Interviewer: How does a small helical protein grip a surface that mixes acidic loops with exposed hydrophobic side chains? That is the problem posed by this site on phosphinothricin acetyltransferase from Weissella soli.

The target sequence is: MTIRLATKADIPVMMDIYNQAVVRQGITADLTPKTLANREAWFAEHENDEQHPLFAYVNEAGMVVGYGYLGSFIDREGYDQVAELSYYFDHAAQGQGYGTKMVDWLINKALDLHYRKLIAIVAAGNVPSGKILSKFEFTLKGLLPEVMYTGAQFVDVEYWYLDISDRIWD

The starting minibinder is: STVDRLWRVADKVMEKLRKAKRRYREKSAAAGSSAEAEKAERNFQIMTRRLKTLLQDWAKRRGISAEDYQEALAAVQAVLSE

Computed backbone of the complex, before any changes:
């Protein structure tokens, strides 16, 4: 397996993977599948921003089965030292430990970029993500009750937190 | 001693800051527009702030005196003028 920077050629498969999460509901806050043009614009934002890299997960068969990235937590200068991490995997690729490897990769990239803190924002009921984050010592620091509409109901949103500010010296 | 460790950490900060400065010079030299040049400068400023903050976090966590911290910080800041 290989994790590498995503390229323009990866956009269609990343779009398909993201839209699986949209259609499933309760994973992402988007309600309507994204278009190719939307994902091309989204990719360009990451491609042009070394502070927010986007990575493709390539399995042993050479297929892109997921992606992950560092994003802005809150787009204000006072939060420049915090990254949000996100990742998505094709349904058929889930449950194979790929999410764990991606989170490990993203933490290491955040260390390379000298971030202080990492945040993951997870809809309640996304139990696999909470389990993965706990393995890396993320802790639940906030819960906003019933703030995210899924298309059918409102769900809580969890804020998971990791302090990496002292790891760079080890 | 803890002050000796402070200076080992400060040396690592300076090394990483010099790397960020080299990256900035590369991106500035390759910039094809004023927008690209401004972005390279902004990224360097962000990386500089992160590195200084990491030093501050380390020092605070270990109870380093303000005087010792400021001396180490001054050395780090001097890299910007190299």

Designer: Charges need partners, and nonpolar groups need cover from water. The binder approaches with two helices. All the structures and binding outcomes here come from computation, not measurement.

Interviewer: Take K27R with R61K. Binder Lys27 forms a salt bridge with target Glu50, while binder Arg61 pairs with target Asp163 and Asp166 and hydrogen-bonds to Ser165. What happens?

Designer: This candidate is a poorer predicted binder, so the start remains the working design. Arg27 keeps its bridge, but Lys61 holds only Asp166. Lysine's smaller charged group may span fewer partners, though either swap could be responsible.

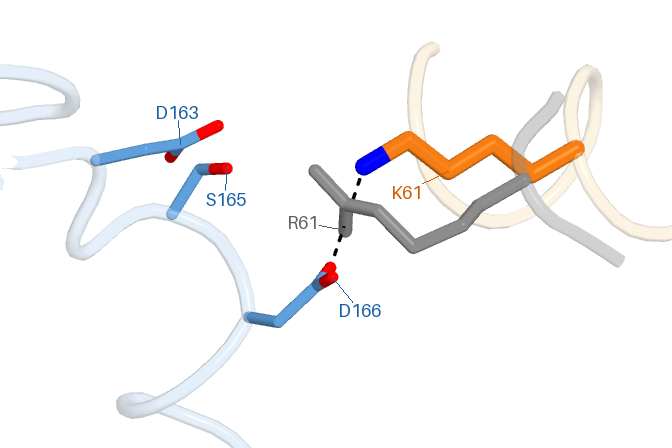
R61K beside target Asp163, Ser165 and Asp166, with the old side chain gray, the new one orange and target residues blue. Each close-up shows one of several predicted models, with close polar atoms joined by dashes; the discussion ignores those that don't recur across predictions.

Interviewer: What about V13A and L55F? Binder Val13, in the first helix, rests against target Trp169, which binder Leu55, in the second, only grazes.

Designer: Predicted binding is improved, and both swaps enter the working design. Ala13 still touches Trp169, and Phe55 and binder Leu51 now pack against it too. Trimming one side chain while enlarging another plausibly seats the tryptophan more snugly.

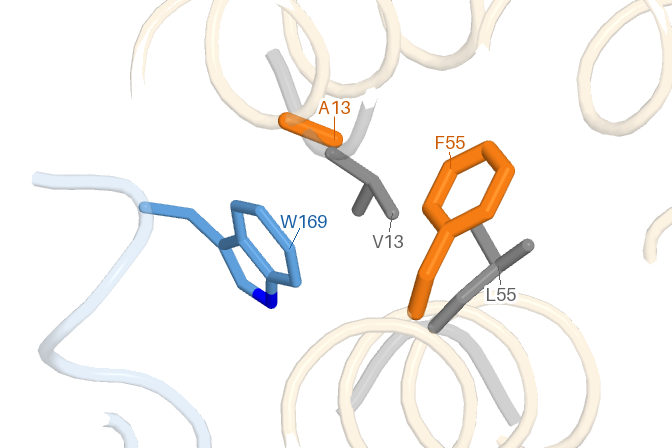
V13A and L55F around target Trp169.

Interviewer: And L51P with R61Y? Binder Leu51 lies against target His114 and Trp169, and binder Arg61 pairs with Asp166, close to the target's like-charged Arg116.

Designer: The candidate is predicted to bind far worse, and no reliable bound arrangement emerges. Proline probably disrupts the second helix, and tyrosine cannot form a salt bridge, but their effects can't be separated.

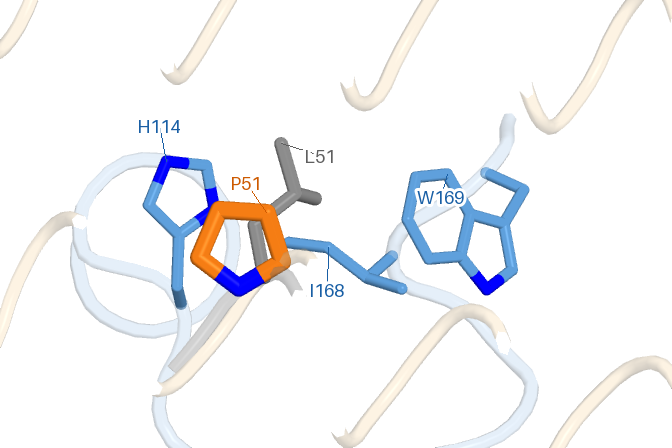
L51P near target His114, Ile168 and Trp169.

Interviewer: Suppose binder Leu51 changes through L51S, alongside K12V. Binder Lys12 lies along target Trp169 and hydrogen-bonds to the backbone of Asp170.

Designer: Predicted binding is sharply reduced. Val12 still touches Trp169 but loses the backbone bond. Ser51 hydrogen-bonds to His114 in place of leucine's packing, likely a poor trade for nonpolar cover.

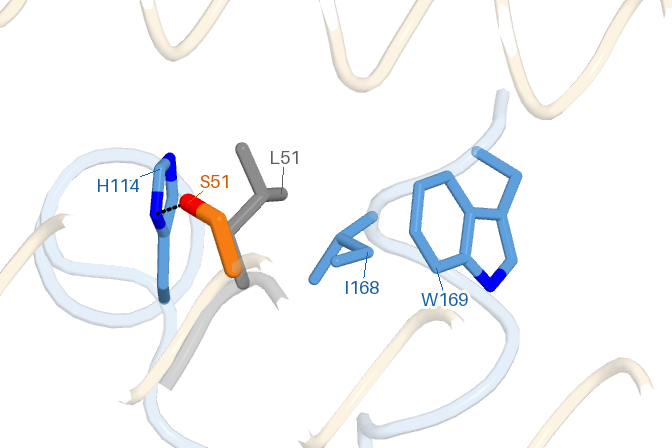
L51S with target His114, Ile168 and Trp169.

Interviewer: How do I46V and L54A fare? Binder Ile46 just brushes target Gln51, while binder Leu54 nestles among target His114, Arg116, Ser165 and Ile168.

Designer: They make a poorer predicted binder. Val46 remains peripheral, and Ala54 reaches only Arg116 and Trp169. I suspect the methyl group leaves leucine's space underfilled.

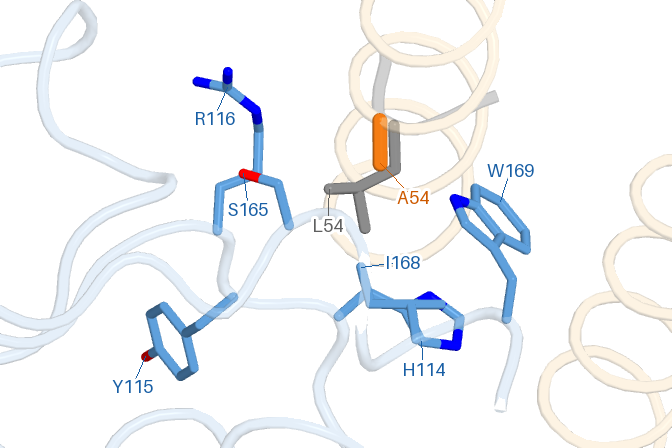
L54A among target His114, Arg116, Ser165, Ile168 and Trp169.

Interviewer: Binder Arg61 and Arg62 both form salt bridges with target Asp166. What do R61E and R62F do?

Designer: Predicted binding is greatly reduced, and the binder has no dependable placement. Both positive charges disappear and a negative one arrives, so repulsion from this acidic loop is a reasonable guess.

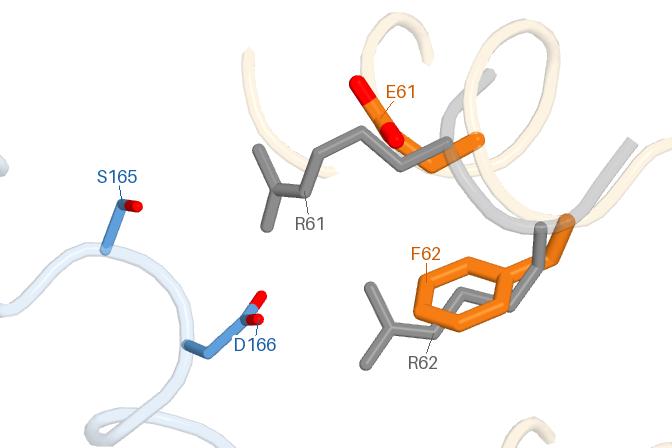
R61E and R62F, overlaid on the earlier design's pose, near target Ser165 and Asp166.

Interviewer: Consider R50Q with L51T. Binder Arg50 hydrogen-bonds to target Gln51 and the backbones of target Asp80 and Leu113, while lying against target Gln81, His114 and Tyr115. Binder Leu51 covers His114 and Trp169.

Designer: This is a much poorer predicted binder. Of those hydrogen bonds, Gln50 keeps only the one to Asp80. Thr51 packs against and hydrogen-bonds to His114 but leaves Trp169. Arginine's lost reach and leucine's lost bulk may both matter.

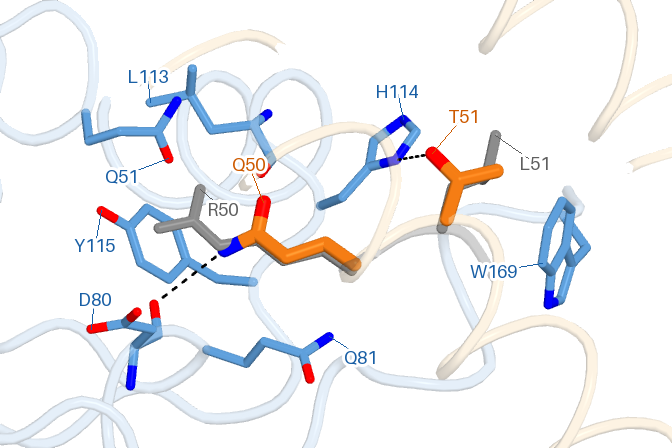
R50Q and L51T with target Gln51, Asp80, Gln81, Leu113, His114, Tyr115 and Trp169.

Interviewer: What of K12D with L51I? Binder Lys12 touches target Trp169 and the Asp170 backbone, and binder Leu51 touches His114 and Trp169.

Designer: Predicted binding is essentially unchanged, so the working design stands. Asp12 hydrogen-bonds to Trp169, and Ile51 packs against His114 alone. Isoleucine also leaves the tryptophan, so nonpolar bulk at 51 may matter more than that particular contact.

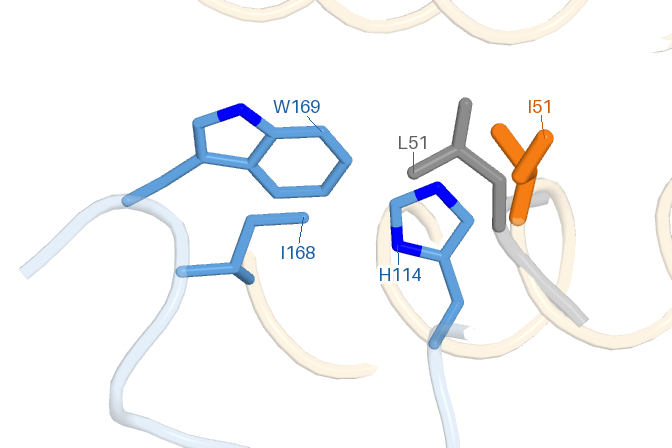
L51I beside target His114, Ile168 and Trp169.

Interviewer: Binder Lys12 changes again in K12R, paired with D57N. Binder Asp57 has a salt bridge to target Arg116.

Designer: The candidate is predicted to bind about as well, and isn't adopted. Arg12 reproduces lysine's contacts, while Asn57 hardly reaches Arg116. That bridge seems dispensable, although a new one between binder Arg50 and target Asp80 may compensate.

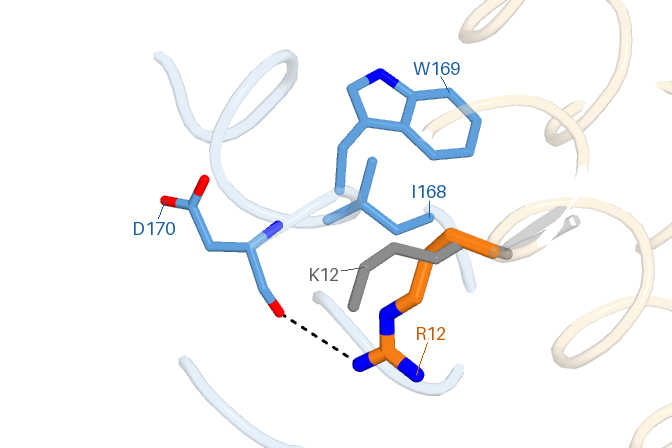
K12R next to target Ile168, Trp169 and Asp170.

Interviewer: How about K16H and M47L? Binder Lys16 packs against target Ile168 and bonds to its backbone. Binder Met47 rests on target Leu113 and His114, with its own backbone hydrogen-bonded to that histidine.

Designer: This is a better predicted binder and becomes the working design. His16 preserves lysine's contacts, and Leu47 keeps the Leu113 packing and the backbone bond. Elsewhere, binder Lys19 pairs with target Asp112, binder Arg50 pairs with target Asp80, and binder Asn43 packs against target Glu50. The helices may settle more closely, though neither swap can take the credit alone.

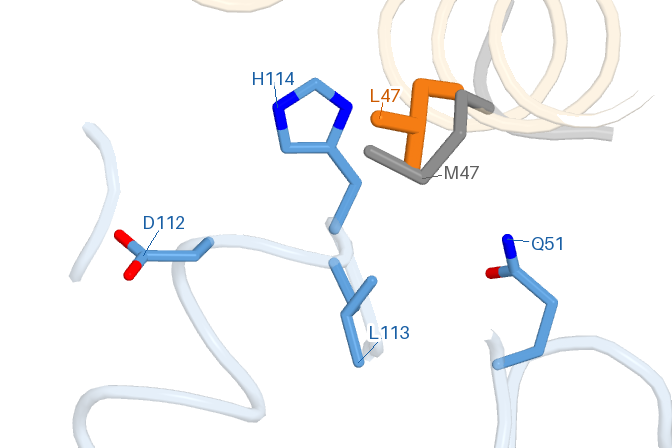
M47L with target Gln51, Asp112, Leu113 and His114.

Interviewer: Take K27Q with L54V. Binder Lys27 pairs with target Glu50, and binder Leu54 now contacts His114, Arg116, Ser165, Ile168 and Trp169.

Designer: Predicted binding is reduced. Gln27 substitutes a hydrogen bond for the bridge, and Val54 loses His114. As with alanine, a shorter side chain at 54 may fail to span the site.

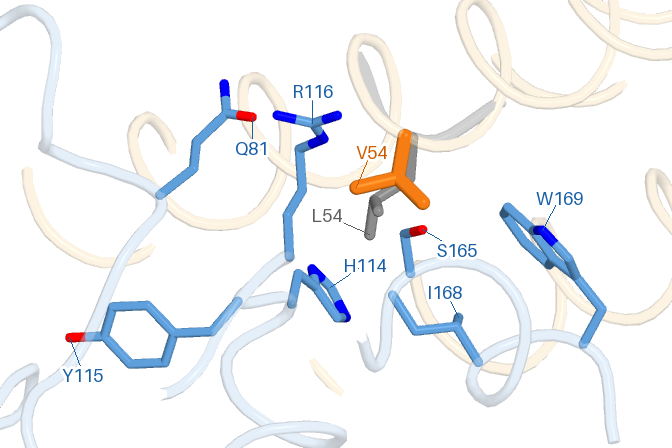
L54V among target His114, Arg116, Ser165, Ile168 and Trp169.

Interviewer: And K27S with L51M, again replacing the binder's partner for target Glu50 and its leucine against His114 and Trp169?

Designer: Predicted binding stays about level, and the working design is kept. Ser27 makes no lasting target contact, while Met51 retains leucine's partners and adds Ile168. Either the bridge at 27 contributes little or methionine offsets its loss.

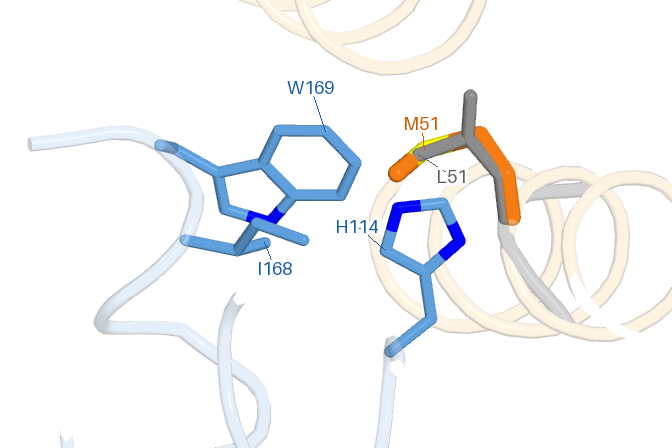
L51M against target His114, Ile168 and Trp169.

Interviewer: What follows from K12N and N43I? Binder Lys12 contacts target Trp169 and Asp170, and binder Asn43 hydrogen-bonds to target Glu50 and Gln51.

Designer: The candidate is predicted to bind much worse, with no trustworthy pose. Isoleucine's side chain cannot make those hydrogen bonds. Since position 12 accepts aspartate and arginine in other candidates, I lean toward 43 as the cause, without proof.

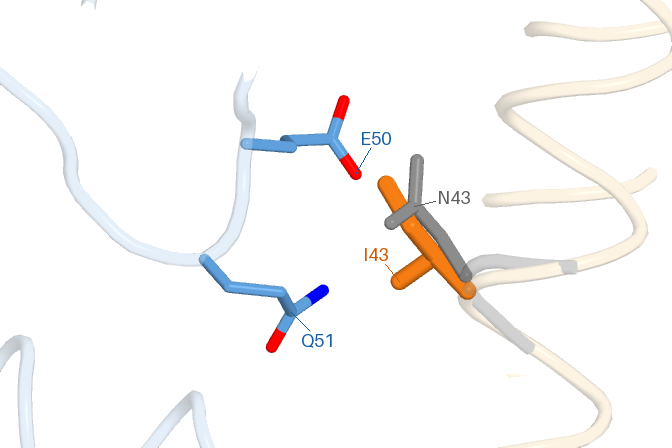
N43I, superimposed on the earlier design's pose, near target Glu50 and Gln51.

Interviewer: Consider K27V with L47G. Binder Lys27 bridges to target Glu50, and binder Leu47 rests on Leu113, its backbone bonded to His114.

Designer: Predicted binding is heavily reduced. Val27 has no stable target partner, Gly47 scarcely meets His114, and binder Lys19 loses Asp112. Serine at 27 also gives up the bridge without such a drop, which points toward glycine removing packing and loosening the helix.

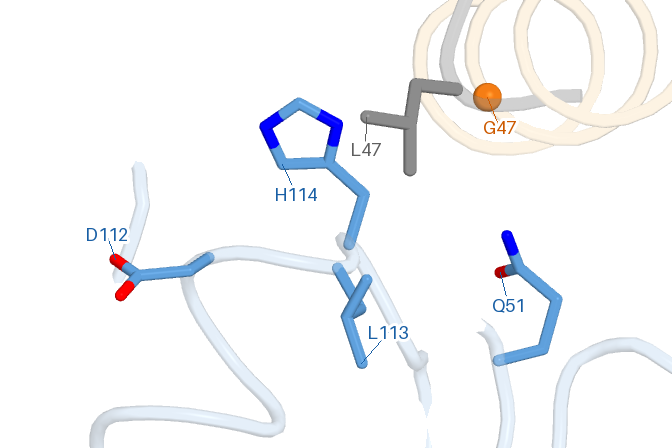
L47G near target Gln51, Asp112, Leu113 and His114.

Interviewer: What about V9I and L47I? Binder Val9 touches target Trp169, and binder Leu47 has those contacts with Leu113 and His114.

Designer: The result is a poorer predicted binder. Ile9 still touches Trp169, and Ile47 packs against Leu113 and His114 but lacks the backbone bond. Binder Leu54 also loses Trp169, and binder Lys12 its bond to Asp170. Branching next to the backbone at 47, or extra bulk at 9, may shift the fit.

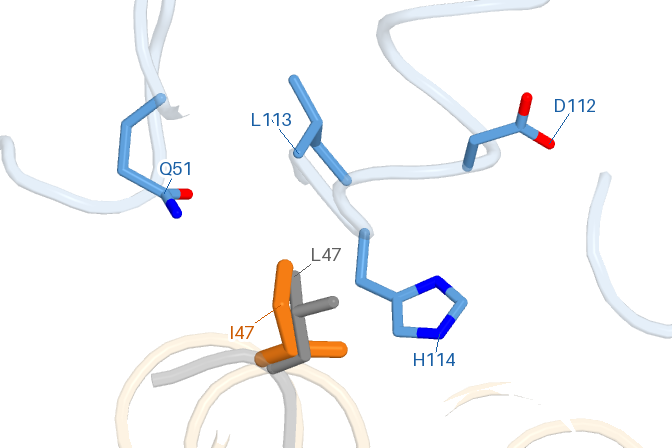
L47I beside target Gln51, Asp112, Leu113 and His114.

Interviewer: How do A13V and L54G compare? Binder Ala13 touches target Trp169, and binder Leu54 spans from His114 to that tryptophan.

Designer: They are predicted to bind far worse. Val13 keeps its contact, but Gly54 only skims Arg116 and Trp169, and binder residues 12 and 16 lose their bonds to the target backbone. An emptied space at 54 fits the alanine and valine results, though restoring Val13 may contribute.

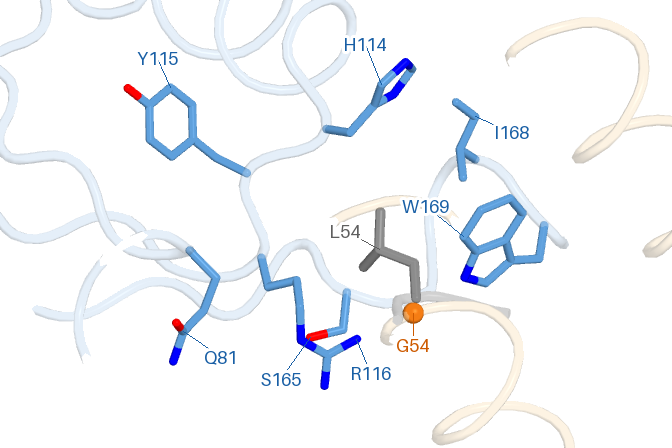
L54G among target His114, Arg116, Ser165, Ile168 and Trp169.

Interviewer: And A13M with F55H? Binder Ala13 and Phe55 both lie against target Trp169.

Designer: Predicted binding is reduced. Both replacements still pack there, so the contacts don't explain it. Methionine may crowd the tryptophan, or histidine may be too polar a neighbor.

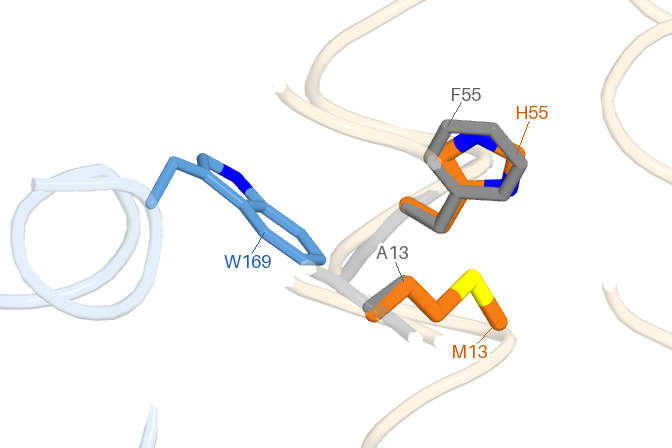
A13M and F55H around target Trp169.

Interviewer: Which design comes out best overall?

Designer: The working design carrying V13A, K16H, M47L and L55F. It is a far better predicted binder than the start, with a confidently modelled interface.

Its sequence is: STVDRLWRVADKAMEHLRKAKRRYREKSAAAGSSAEAEKAERNFQILTRRLKTLFQDWAKRRGISAEDYQEALAAVQAVLSE

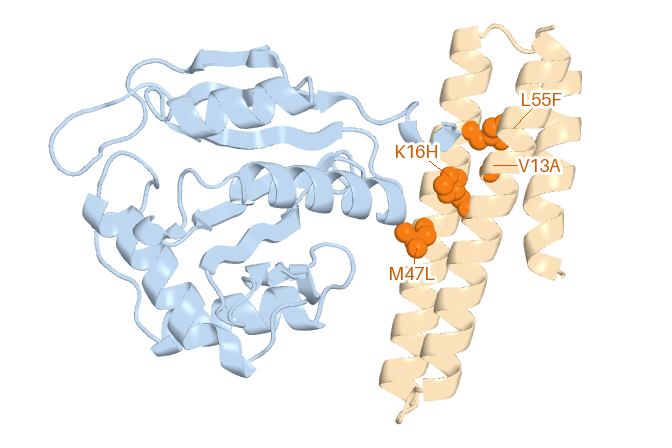
The whole final complex, with the target pale blue, the binder pale orange and side chains that differ from the start as orange spheres.

Interviewer: So what does this target want from a binder?

Designer: The predictions favor nonpolar cover around target Trp169, His114 and Leu113. On the binder, that means leucine at 47 and 54, a sizeable hydrophobic residue at 51, and small Ala13 together with aromatic Phe55, with Val9 and Trp58 completing the tryptophan's surroundings.

Around that patch, they favor binder Arg50 reaching into the target's loops, Asn43 bonding to target Glu50 and Gln51, His16 at the Ile168 backbone, and Arg61 facing Asp166. Binder positions 12, 27 and 57 appear more forgiving.

They disfavor proline or small polar residues at 51, glycine or isoleucine at 47, shorter side chains at 54, and removing the positive charges at 61 and 62. Because the swaps come in pairs, each preference remains an inference.